Side-chain swaps in an antibody Fv against a disulfide oxidoreductase

The target is a disulfide oxidoreductase from Desulfuromonadales.

Target sequence: MNLKVNKNMTFKDVLDMGPEVVQVFVKYNMGCVGCAAAKFESIEQGAKAHGVNLDDLLRDLNNALND

Starting Fv, numbered sequentially along each chain: VH: QVQLVESGPEMRKPGESLKISCKTSGYISAHIRIAWVRQLPGKGLQWMGIIQPDESDKRYHPSVQGHVTMSTDSSLTTAYLQWSSLKASDTGIYYCARVNDFFEGLSILASWGQGTLVTVSS VL: DIQLTQSPDSLAVSLGERATINCKSSQSLLDSESGYNSLAWYQHKSGQPPKLLFFWGSLRNSGVSDRFSGSGSGTDFTLTIDNLQAEDVALYYCQHSLETPDNFGQGTKLEIK

A model of the two together, with the target as the first chain:
């Protein structure tokens, strides 16, 4: 599996990869991922905190960046 | 999935108090802000203010500052909008919305409550 | 305060044609740190809450038809609806959040001609 995004990356790391990922975060209602308190959390931590399936989130993030 | 459920329609007379609510379900965080947006009769949407549930950030539109109060409950699941003395001109529909912040100054309102109708008449 | 002025206030467009709605800001909405514009578009139908269509000027929200497009930068932004359908009848608003208060435009009423 060729994943550009993994569970250990921070939200800031992922947000810096391009605007396509923002649409995924909006889809999952992850609205504070870029604020000062949350942007240094890992994707895994954020998925847990938001009650979001980690595998689904990672798949959608990687799909968004694949084009 | 975040859902916002607002309290039901309210009828009041001028001078009376009122507190309406916006209960969030799904993910809850002390850092996820709630916006209040109203639509008065014959007018467009008006941003009224924003509140962070831990109350570290509360900002009002100047036109409603001092007239309404935003607050949250201790569990941080419910946001409130409150008047100590209603005016007939407060009649309208009041929406709450969850703020999606990614960068300071780039907030969006992707999730909305169904709206609370507030009617104020003699 | 940053003011948003939409034009036109209302328009009527035939089914299948293109509708164009403009939003002009009293100052630039470009956030220099991020490089994105603080401009969102909302659709508001009677009896429903507003629906987010576009954010940061041109980024489409999930579930929004590709008949809609958002464009522009700085002070001038455009929402375009191609192949107009009956379900597109609504009020449309732009909004910024660059600084408090996060004002909406005055709205544009879209009708079928």
């Amino acid at each position: 599996m060729n994943l550009k995004v993994n569970k250990n990356m921070t939200f800031k790391d992922v947000l810096d990869m391009g605007p396509e990922v923002v649409q995924v975060f909006v889809k999952y209602n992850m609205g504070c991922v870029g604020c000062a308190a949350a942007k240094f959390e890992s994707i895994e931590q954020g998925a847990k905190a938001h009650g979001v399936n980690l595998d689904d989130l990672l798949r959608d993030l990687n799909n968004a960046l694949n084009d | 999935q975040v859902q916002l459920v607002e309290s039901g329609p309210e009828m009041r007379k001028p001078g009376e108090s009122l507190k309406i609510s916006c209960k969030t379900s799904g993910y809850i965080s002390a850092h996820i802000r709630i916006a209040w947006v109203r639509q008065l009769p014959g007018k467009g949407l008006q941003w009224m203010g924003i509140i962070q549930p831990d109350e570290s950030d509360k900002r009002y539109h100047p036109s409603v500052q001092g007239h309404v109060t935003m607050s949250t409950d201790s569990s941080l699941t419910t946001a409130y909008l409150q008047w100590s003395s209603l005016k007939a001109s407060d009649t309208g529909i009041y929406y709450c919305a969850r703020v999606n912040d990614f960068f300071e100054g780039l907030s969006i309102l992707a999730s909305w409550g169904q709206g609370t109708l507030v009617t104020v008449s003699s | 305060d940053i003011q948003l002025t939409q034009s036109p206030d209302s328009l009527a467009v035939s089914l299948g044609e293109r509708a164009t709605i403009n939003c002009k800001s009293s100052q630039s909405l470009l956030d220099s740190e991020s490089g994105y514009n603080s401009l969102a578009w909302y659709q508001h139908k009677s009896g429903q809450p507003p629906k987010l269509l576009f954010f940061w000027g041109s980024l489409r929200n999930s579930g929004v038809s590709d008949r809609f497009s958002g464009s522009g930068s700085g002070t001038d932004f455009t929402l375009t609806i191609d192949n107009l359908q009956a379900e597109d009848v609504a009020l449309y608003y732009c909004q910024h959040s660059l600084e408090t208060p996060d004002n909406f435009g005055q709205g544009t009423k879209l009708e079928i001609k």

All structures are computer models, and every effect on binding is predicted from them rather than measured.

Trial 1. Heavy-chain Asn100 to Gln and Asp101 to Glu lengthen two CDR-H3 residues. Asn100 rests against target Gly31, and Asp101 forms backbone-to-backbone hydrogen bonds with target Gly31 and Gly34. Predicted binding is about unchanged, so the starting design remains the incumbent. Gln100 only grazes the target, while Glu101 bonds to the backbone of target Cys32 instead, apparently an even trade.

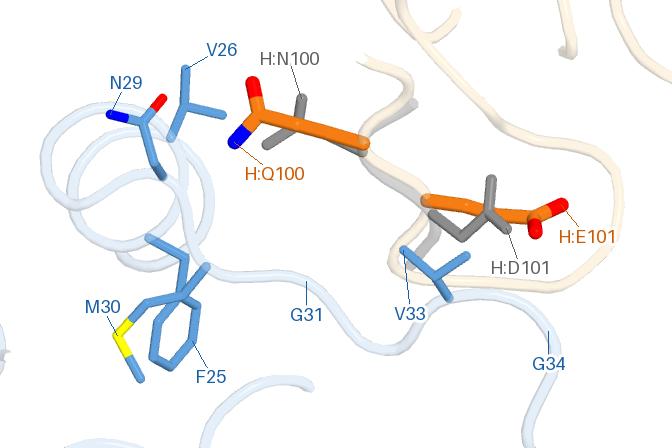
Heavy-chain Asn100 to Gln and Asp101 to Glu, with old side chains gray, new ones orange, and target residues including Gly31 and Gly34 blue. The close-ups each come from a single predicted structure, whose polar contacts are dashed; a bond that most other predictions lack is treated as absent in the text.

Trial 2. Heavy-chain Asn100 to Arg and Asp101 to Leu, both beside target Gly31, accompany light-chain Arg60 to Ile, where the backbone bonds to target Gln23. The calculation disfavors the set. The variant cannot be placed reliably, so contacts offer no explanation.

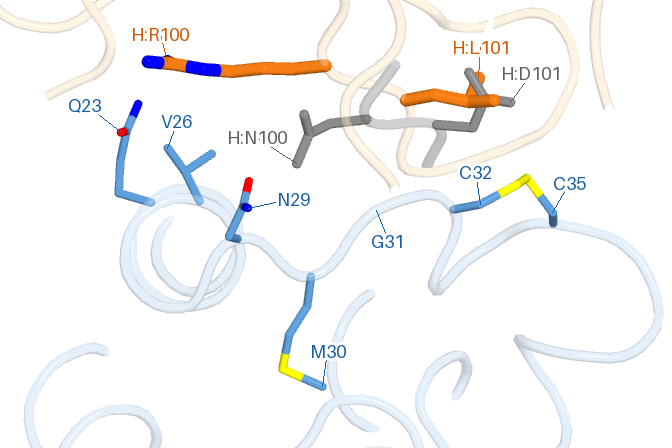
Heavy-chain Asn100 to Arg and Asp101 to Leu, with target Val26, Gly31 and Cys32.

Trial 3. Heavy-chain Phe102 to Ile replaces a ring lying against target Val22, Phe25, Val26 and Val33. Light-chain Tyr36 to Glu and Trp56 to Phe alter residues touching target Pro19 and Val22, respectively. The swaps are predicted to be harmless but bring no gain and are not kept. Ile102 retains target Val22 and Val33 and adds a backbone bond to Gly34, perhaps offsetting the lost packing. In the light chain, Phe56 keeps its contact and Glu36 has no lasting one.

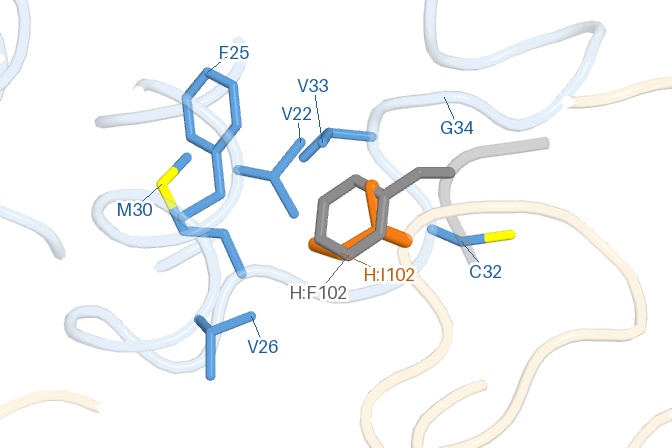
Heavy-chain Phe102 to Ile among target Val22, Phe25, Val26 and Val33.

Trial 4. Heavy-chain Tyr27 to Phe, Phe102 to Tyr and Ser111 to Gly come together. The old residues respectively touch target Ala49 and His50, cover the patch around Phe25, and hydrogen-bond to Asn29. This variant is expected to be a weaker binder. Its placement is uncertain, so a cost from putting a hydroxyl on that hydrophobic patch is only a conjecture.

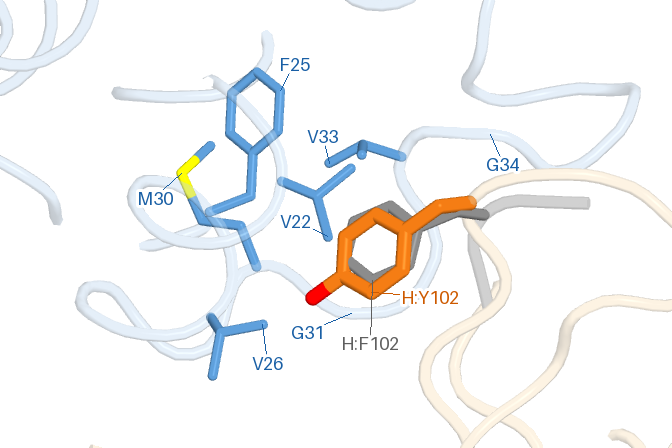
Heavy-chain Phe102 to Tyr, with target Val22, Phe25 and Val33.

Trial 5. Heavy-chain Asp101 to Ser changes the backbone partner of target Gly31 and Gly34, and light-chain Leu59 to Arg changes a contact with target Pro19. The pair is predicted to diminish binding. No dependable structure emerges, though a charged arginine may suit the nonpolar proline ring poorly.

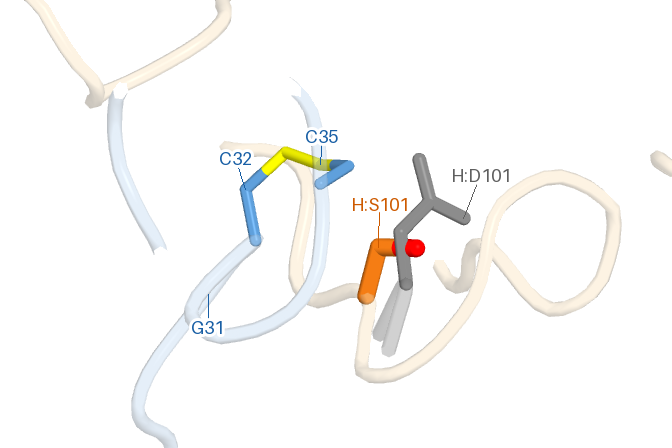
Heavy-chain Asp101 to Ser near target Gly31, Cys32 and Cys35.

Trial 6. Light-chain Phe55 to Tyr modifies a framework residue against target Val22, Gln23 and Val26, while light-chain Leu59 to Phe enlarges the neighbor of target Pro19. Together they are expected to hurt. Added polarity or bulk could be responsible, but the modelled complex is too uncertain to tell.

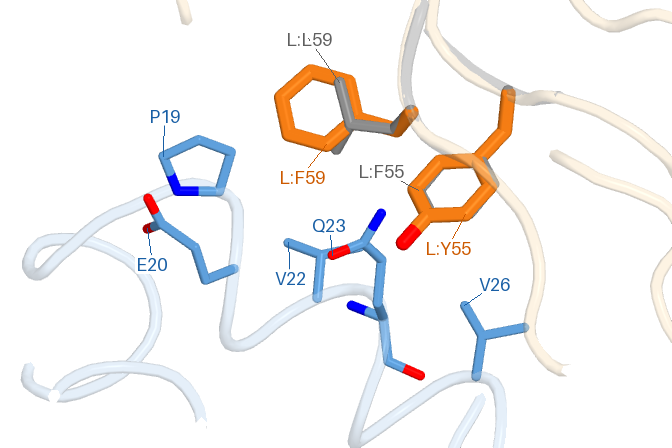
Light-chain Phe55 to Tyr and Leu59 to Phe, overlaid on the earlier design's pose, with target Pro19, Val22, Gln23 and Val26.

Trial 7. Heavy-chain Asp101 to Glu and Phe103 to Tyr join light-chain Leu59 to Ile. Asp101 bonds to the target backbone, Phe103 has no persistent contact, and Leu59 touches target Pro19. The calculation favors this variant, which becomes the incumbent. The Fv shifts, and Tyr103 hydrogen-bonds to target Asp16 and the backbone of Leu15. Glu101 merely brushes target Gly31, and Ile59 stays on Pro19. Tyrosine's hydroxyl, which allows bonds that a phenylalanine ring cannot make, is the likeliest source of the gain, although it is not tested alone.

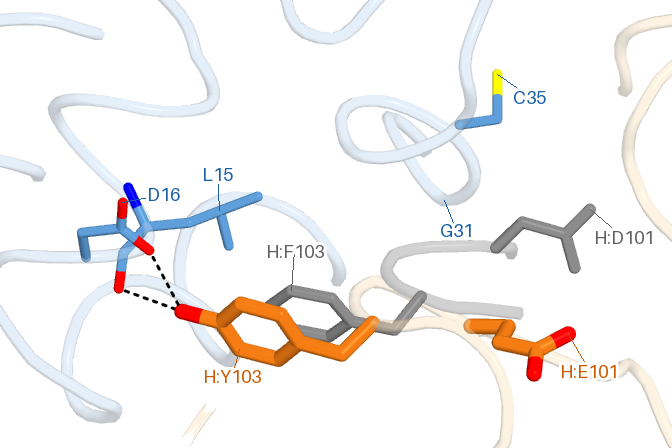
Heavy-chain Asp101 to Glu and Phe103 to Tyr, with target Leu15, Asp16, Gly31 and Cys35.

Trial 8. Heavy-chain Gly105 to Ser alters a position without stable contact, and light-chain Ile59 to Leu restores the original residue on target Pro19. The prediction hardly moves, and the incumbent stands. The Fv shifts again, with Leu59 reaching target Pro19 and Gln23 and Ser105 still unengaged. Either aliphatic side chain seems adequate at light-chain 59.

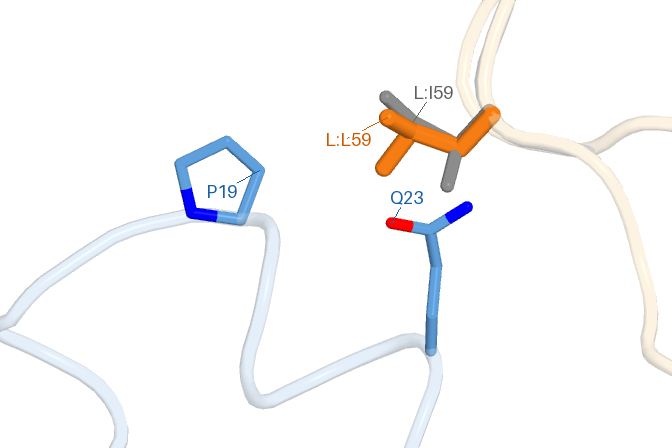
Light-chain Ile59 to Leu beside target Pro19 and Gln23, with the old binder overlaid on the new pose.

Trial 9. The swaps are heavy-chain Asn100 to Phe and Glu104 to Asp. Asn100 now touches target Val26, while Glu104 has no regular partner. The pair is predicted to boost binding, and both are carried forward. Phe100 spreads across target Val26, Asn29, Met30 and Gly31, whereas Asp104 stays free. The broad ring probably helps by burying surface that a small amide leaves uncovered.

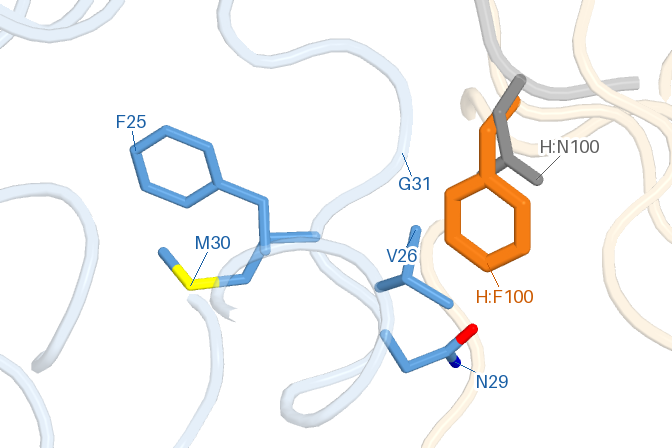
Heavy-chain Asn100 to Phe, with target Val26, Asn29, Met30 and Gly31.

Trial 10. Heavy-chain Ile28 to Ala and Ser29 to Gly trim two residues that skim target Asn29, and heavy-chain Tyr103 to Ala trims the partner of target Leu15 and Asp16. A weaker binder is expected. Ala28 and Gly29 hold no contact, and Ala103 only grazes target Gly34. Losing the tyrosine's hydrogen bonds is the most plausible cost.

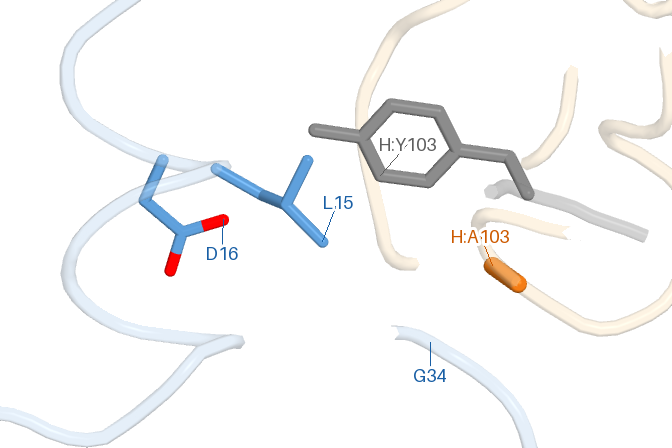
Heavy-chain Tyr103 to Ala, with target Leu15, Asp16 and Gly34.

Trial 11. Heavy-chain Ile32 to Tyr replaces a contact with target Asn29, and light-chain Trp56 to Met replaces a ring on target Pro19 and Val22. The combination is predicted to be very harmful. Tyr32 disengages, and Met56 keeps only Val22. Heavy-chain Phe102 also loses target Leu15 and Phe25, and Tyr103 its bond to Asp16, suggesting that one or both replaced residues help seat CDR-H3.

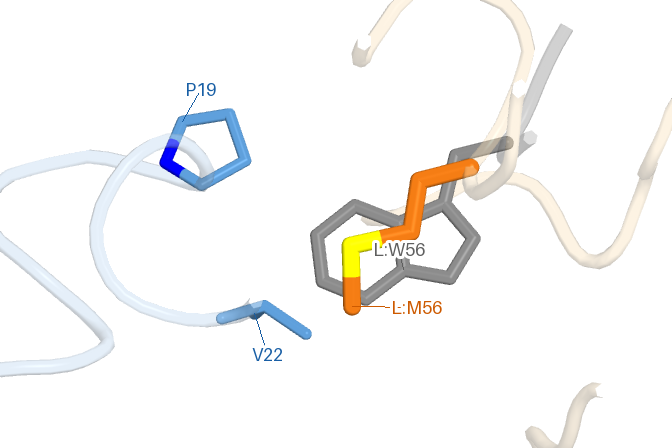
Light-chain Trp56 to Met beside target Pro19 and Val22.

Trial 12. This trial combines heavy-chain Tyr27 to Phe, Phe100 to Ala and Tyr103 to Trp. Tyr27 engages target Asn29, Ala49 and His50, Phe100 covers the patch around Met30, and Tyr103 bonds to Leu15 and Asp16. The calculation strongly disfavors the result. None of the new residues holds a contact. Alanine is presumably too short, and tryptophan lacks the hydroxyl, but their shares of the loss cannot be separated.

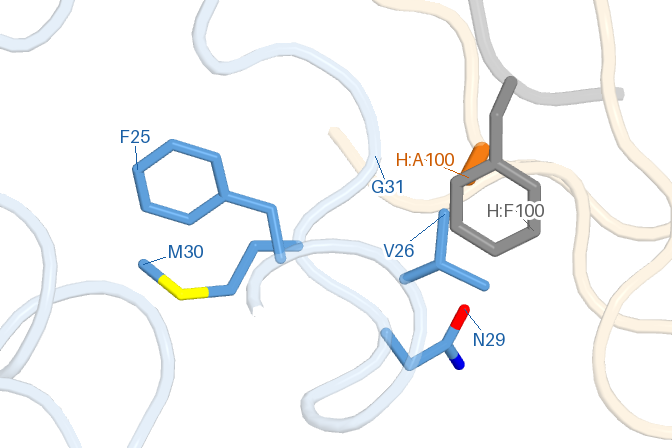
Heavy-chain Phe100 to Ala, with target Val26, Asn29, Met30 and Gly31.

Trial 13. Heavy-chain His31 to Met and Leu109 to Phe come with light-chain Asp102 to Ser. Only His31 has a steady target contact, at Cys32. The swaps are expected to help, and all three enter the incumbent. None of the new side chains touches the target consistently, so the contacts leave this gain unexplained.

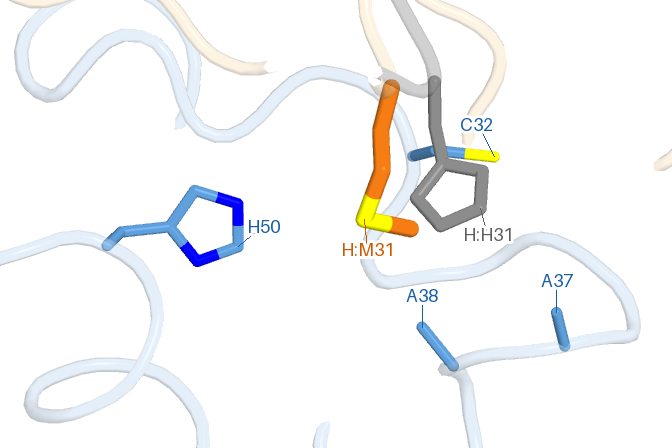
Heavy-chain His31 to Met near target Cys32, Ala37 and His50.

Trial 14. Heavy-chain Tyr27 to Trp, Phe100 to Tyr and Tyr103 to Asn alter, respectively, a faint contact with target Asn29, the packing around Met30 and the bond to Asp16. The variant is expected to be a much weaker binder. Trp27 remains marginal, Tyr100 keeps only target Val26, and Asn103 just brushes Cys35. A new salt bridge from light-chain Glu33 to target Lys39 apparently cannot repay the CDR-H3 losses.

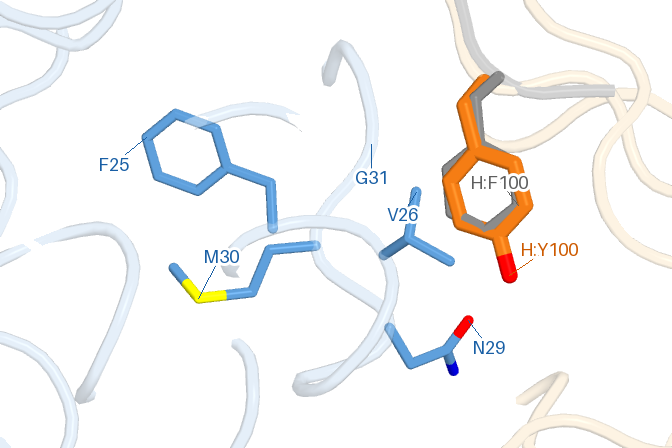
Heavy-chain Phe100 to Tyr, with target Val26, Asn29 and Met30.

Trial 15. Heavy-chain Tyr27 to Phe and Tyr103 to Lys replace the tyrosines that skim target Asn29 and bond to Asp16. They are predicted to diminish binding sharply. Phe27 gains contact, at target Asn29 and His50, while Lys103 only grazes Cys35 and forms no salt bridge with Asp16. This points to position 103, where a complementary charge seems no substitute for tyrosine's shape and hydroxyl.

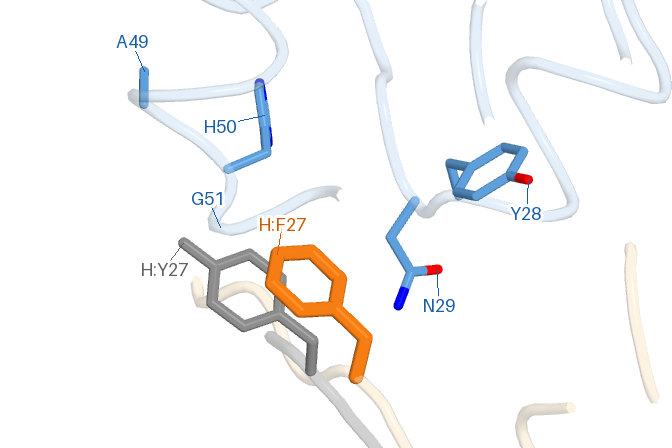
Heavy-chain Tyr27 to Phe, with target Asn29, Ala49 and His50.

Trial 16. Heavy-chain Lys58 to Ile changes a residue with no settled contact, and heavy-chain Glu101 to Gly changes one lightly touching target Gly31, Gly34 and Cys35. The pair is expected to hurt badly. Gly101 forms backbone bonds with target Cys32 and Val33, but amid other rearrangements heavy-chain Phe100 loses target Gly31 and Phe102 loses Val22. Glycine may loosen the loop between these rings, though an indirect effect of Ile58 remains possible.

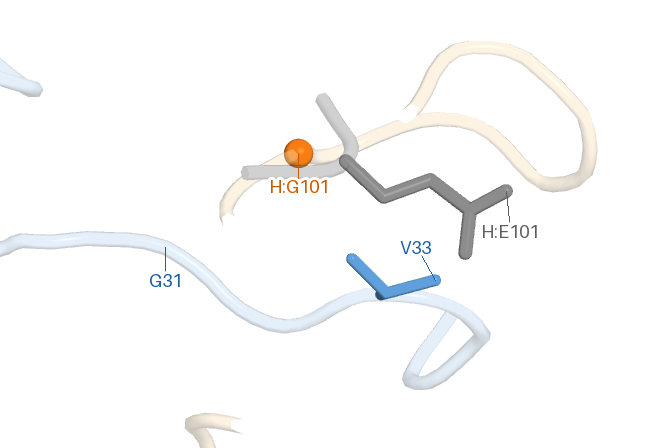
Heavy-chain Glu101 to Gly near target Gly31 and Val33.

Trial 17. Heavy-chain Ile28 to Thr alters a residue now without stable contact, and light-chain Trp56 to Phe shrinks the ring on target Pro19 and Val22. The swaps are predicted to be helpful, and both are kept. Phe56 preserves both contacts and Thr28 makes none, while heavy-chain Glu101 settles against target Cys32 and Cys35 and bonds to the Val33 backbone. The smaller ring may let CDR-H3 sit closer, but it also belongs to the neutral set in trial 3, so its own contribution is uncertain.

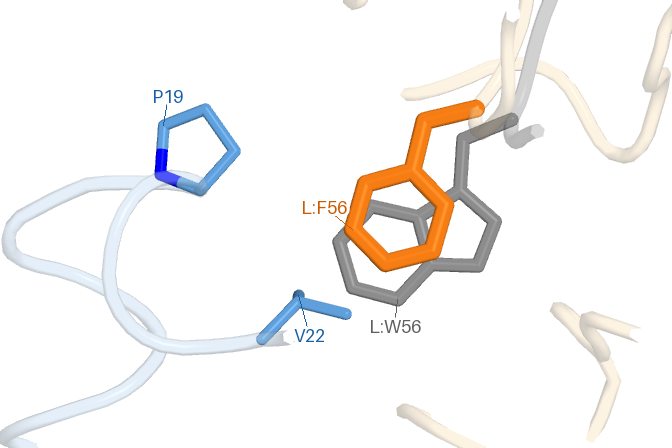
Light-chain Trp56 to Phe beside target Pro19 and Val22.

The best design carries the swaps of trials 7, 9, 13 and 17. Its interface is modelled with confidence, and it is expected to be a far stronger binder than the start.

Final Fv: VH: QVQLVESGPEMRKPGESLKISCKTSGYTSAMIRIAWVRQLPGKGLQWMGIIQPDESDKRYHPSVQGHVTMSTDSSLTTAYLQWSSLKASDTGIYYCARVFEFYDGLSIFASWGQGTLVTVSS VL: DIQLTQSPDSLAVSLGERATINCKSSQSLLDSESGYNSLAWYQHKSGQPPKLLFFFGSIRNSGVSDRFSGSGSGTDFTLTIDNLQAEDVALYYCQHSLETPSNFGQGTKLEIK

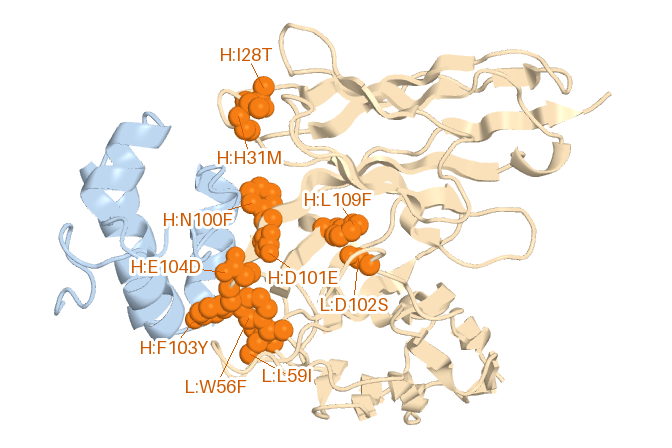
The final complex, with the target pale blue, the binder pale orange, and side chains that differ from the start as orange spheres.

The predictions favor an interface carried by three heavy-chain aromatics. Phe100 covers target Val26 and Asn29 through Gly31, Phe102 fills the hydrophobic patch of target Leu15, Val22, Phe25 and Val33, and Tyr103 hydrogen-bonds to target Leu15 and Asp16. Between the phenylalanines, heavy-chain Glu101 pairs its backbone with the target loop. From the light chain, the predictions favor nonpolar cover for target Pro19 and Val22, with Phe55, an aromatic ring at 56, and Ile or Leu at 59. Polar contacts complete the final model, including heavy-chain Arg98 with target Asn29 and light-chain Glu33 with target Lys39.

The swaps to avoid are inferred from combinations. In the heavy chain, the calculation disfavors every variant that replaces Tyr103, along with those carrying Ala, Arg or Tyr at 100, Gly, Ser or Leu at 101, or Tyr at 32 or 102. In the light chain, it disfavors those with Tyr55, Met56, or Arg or Phe at 59. Overall, the predictions favor plain rings on the hydrophobic patches and a ring hydroxyl where it can reach target Asp16.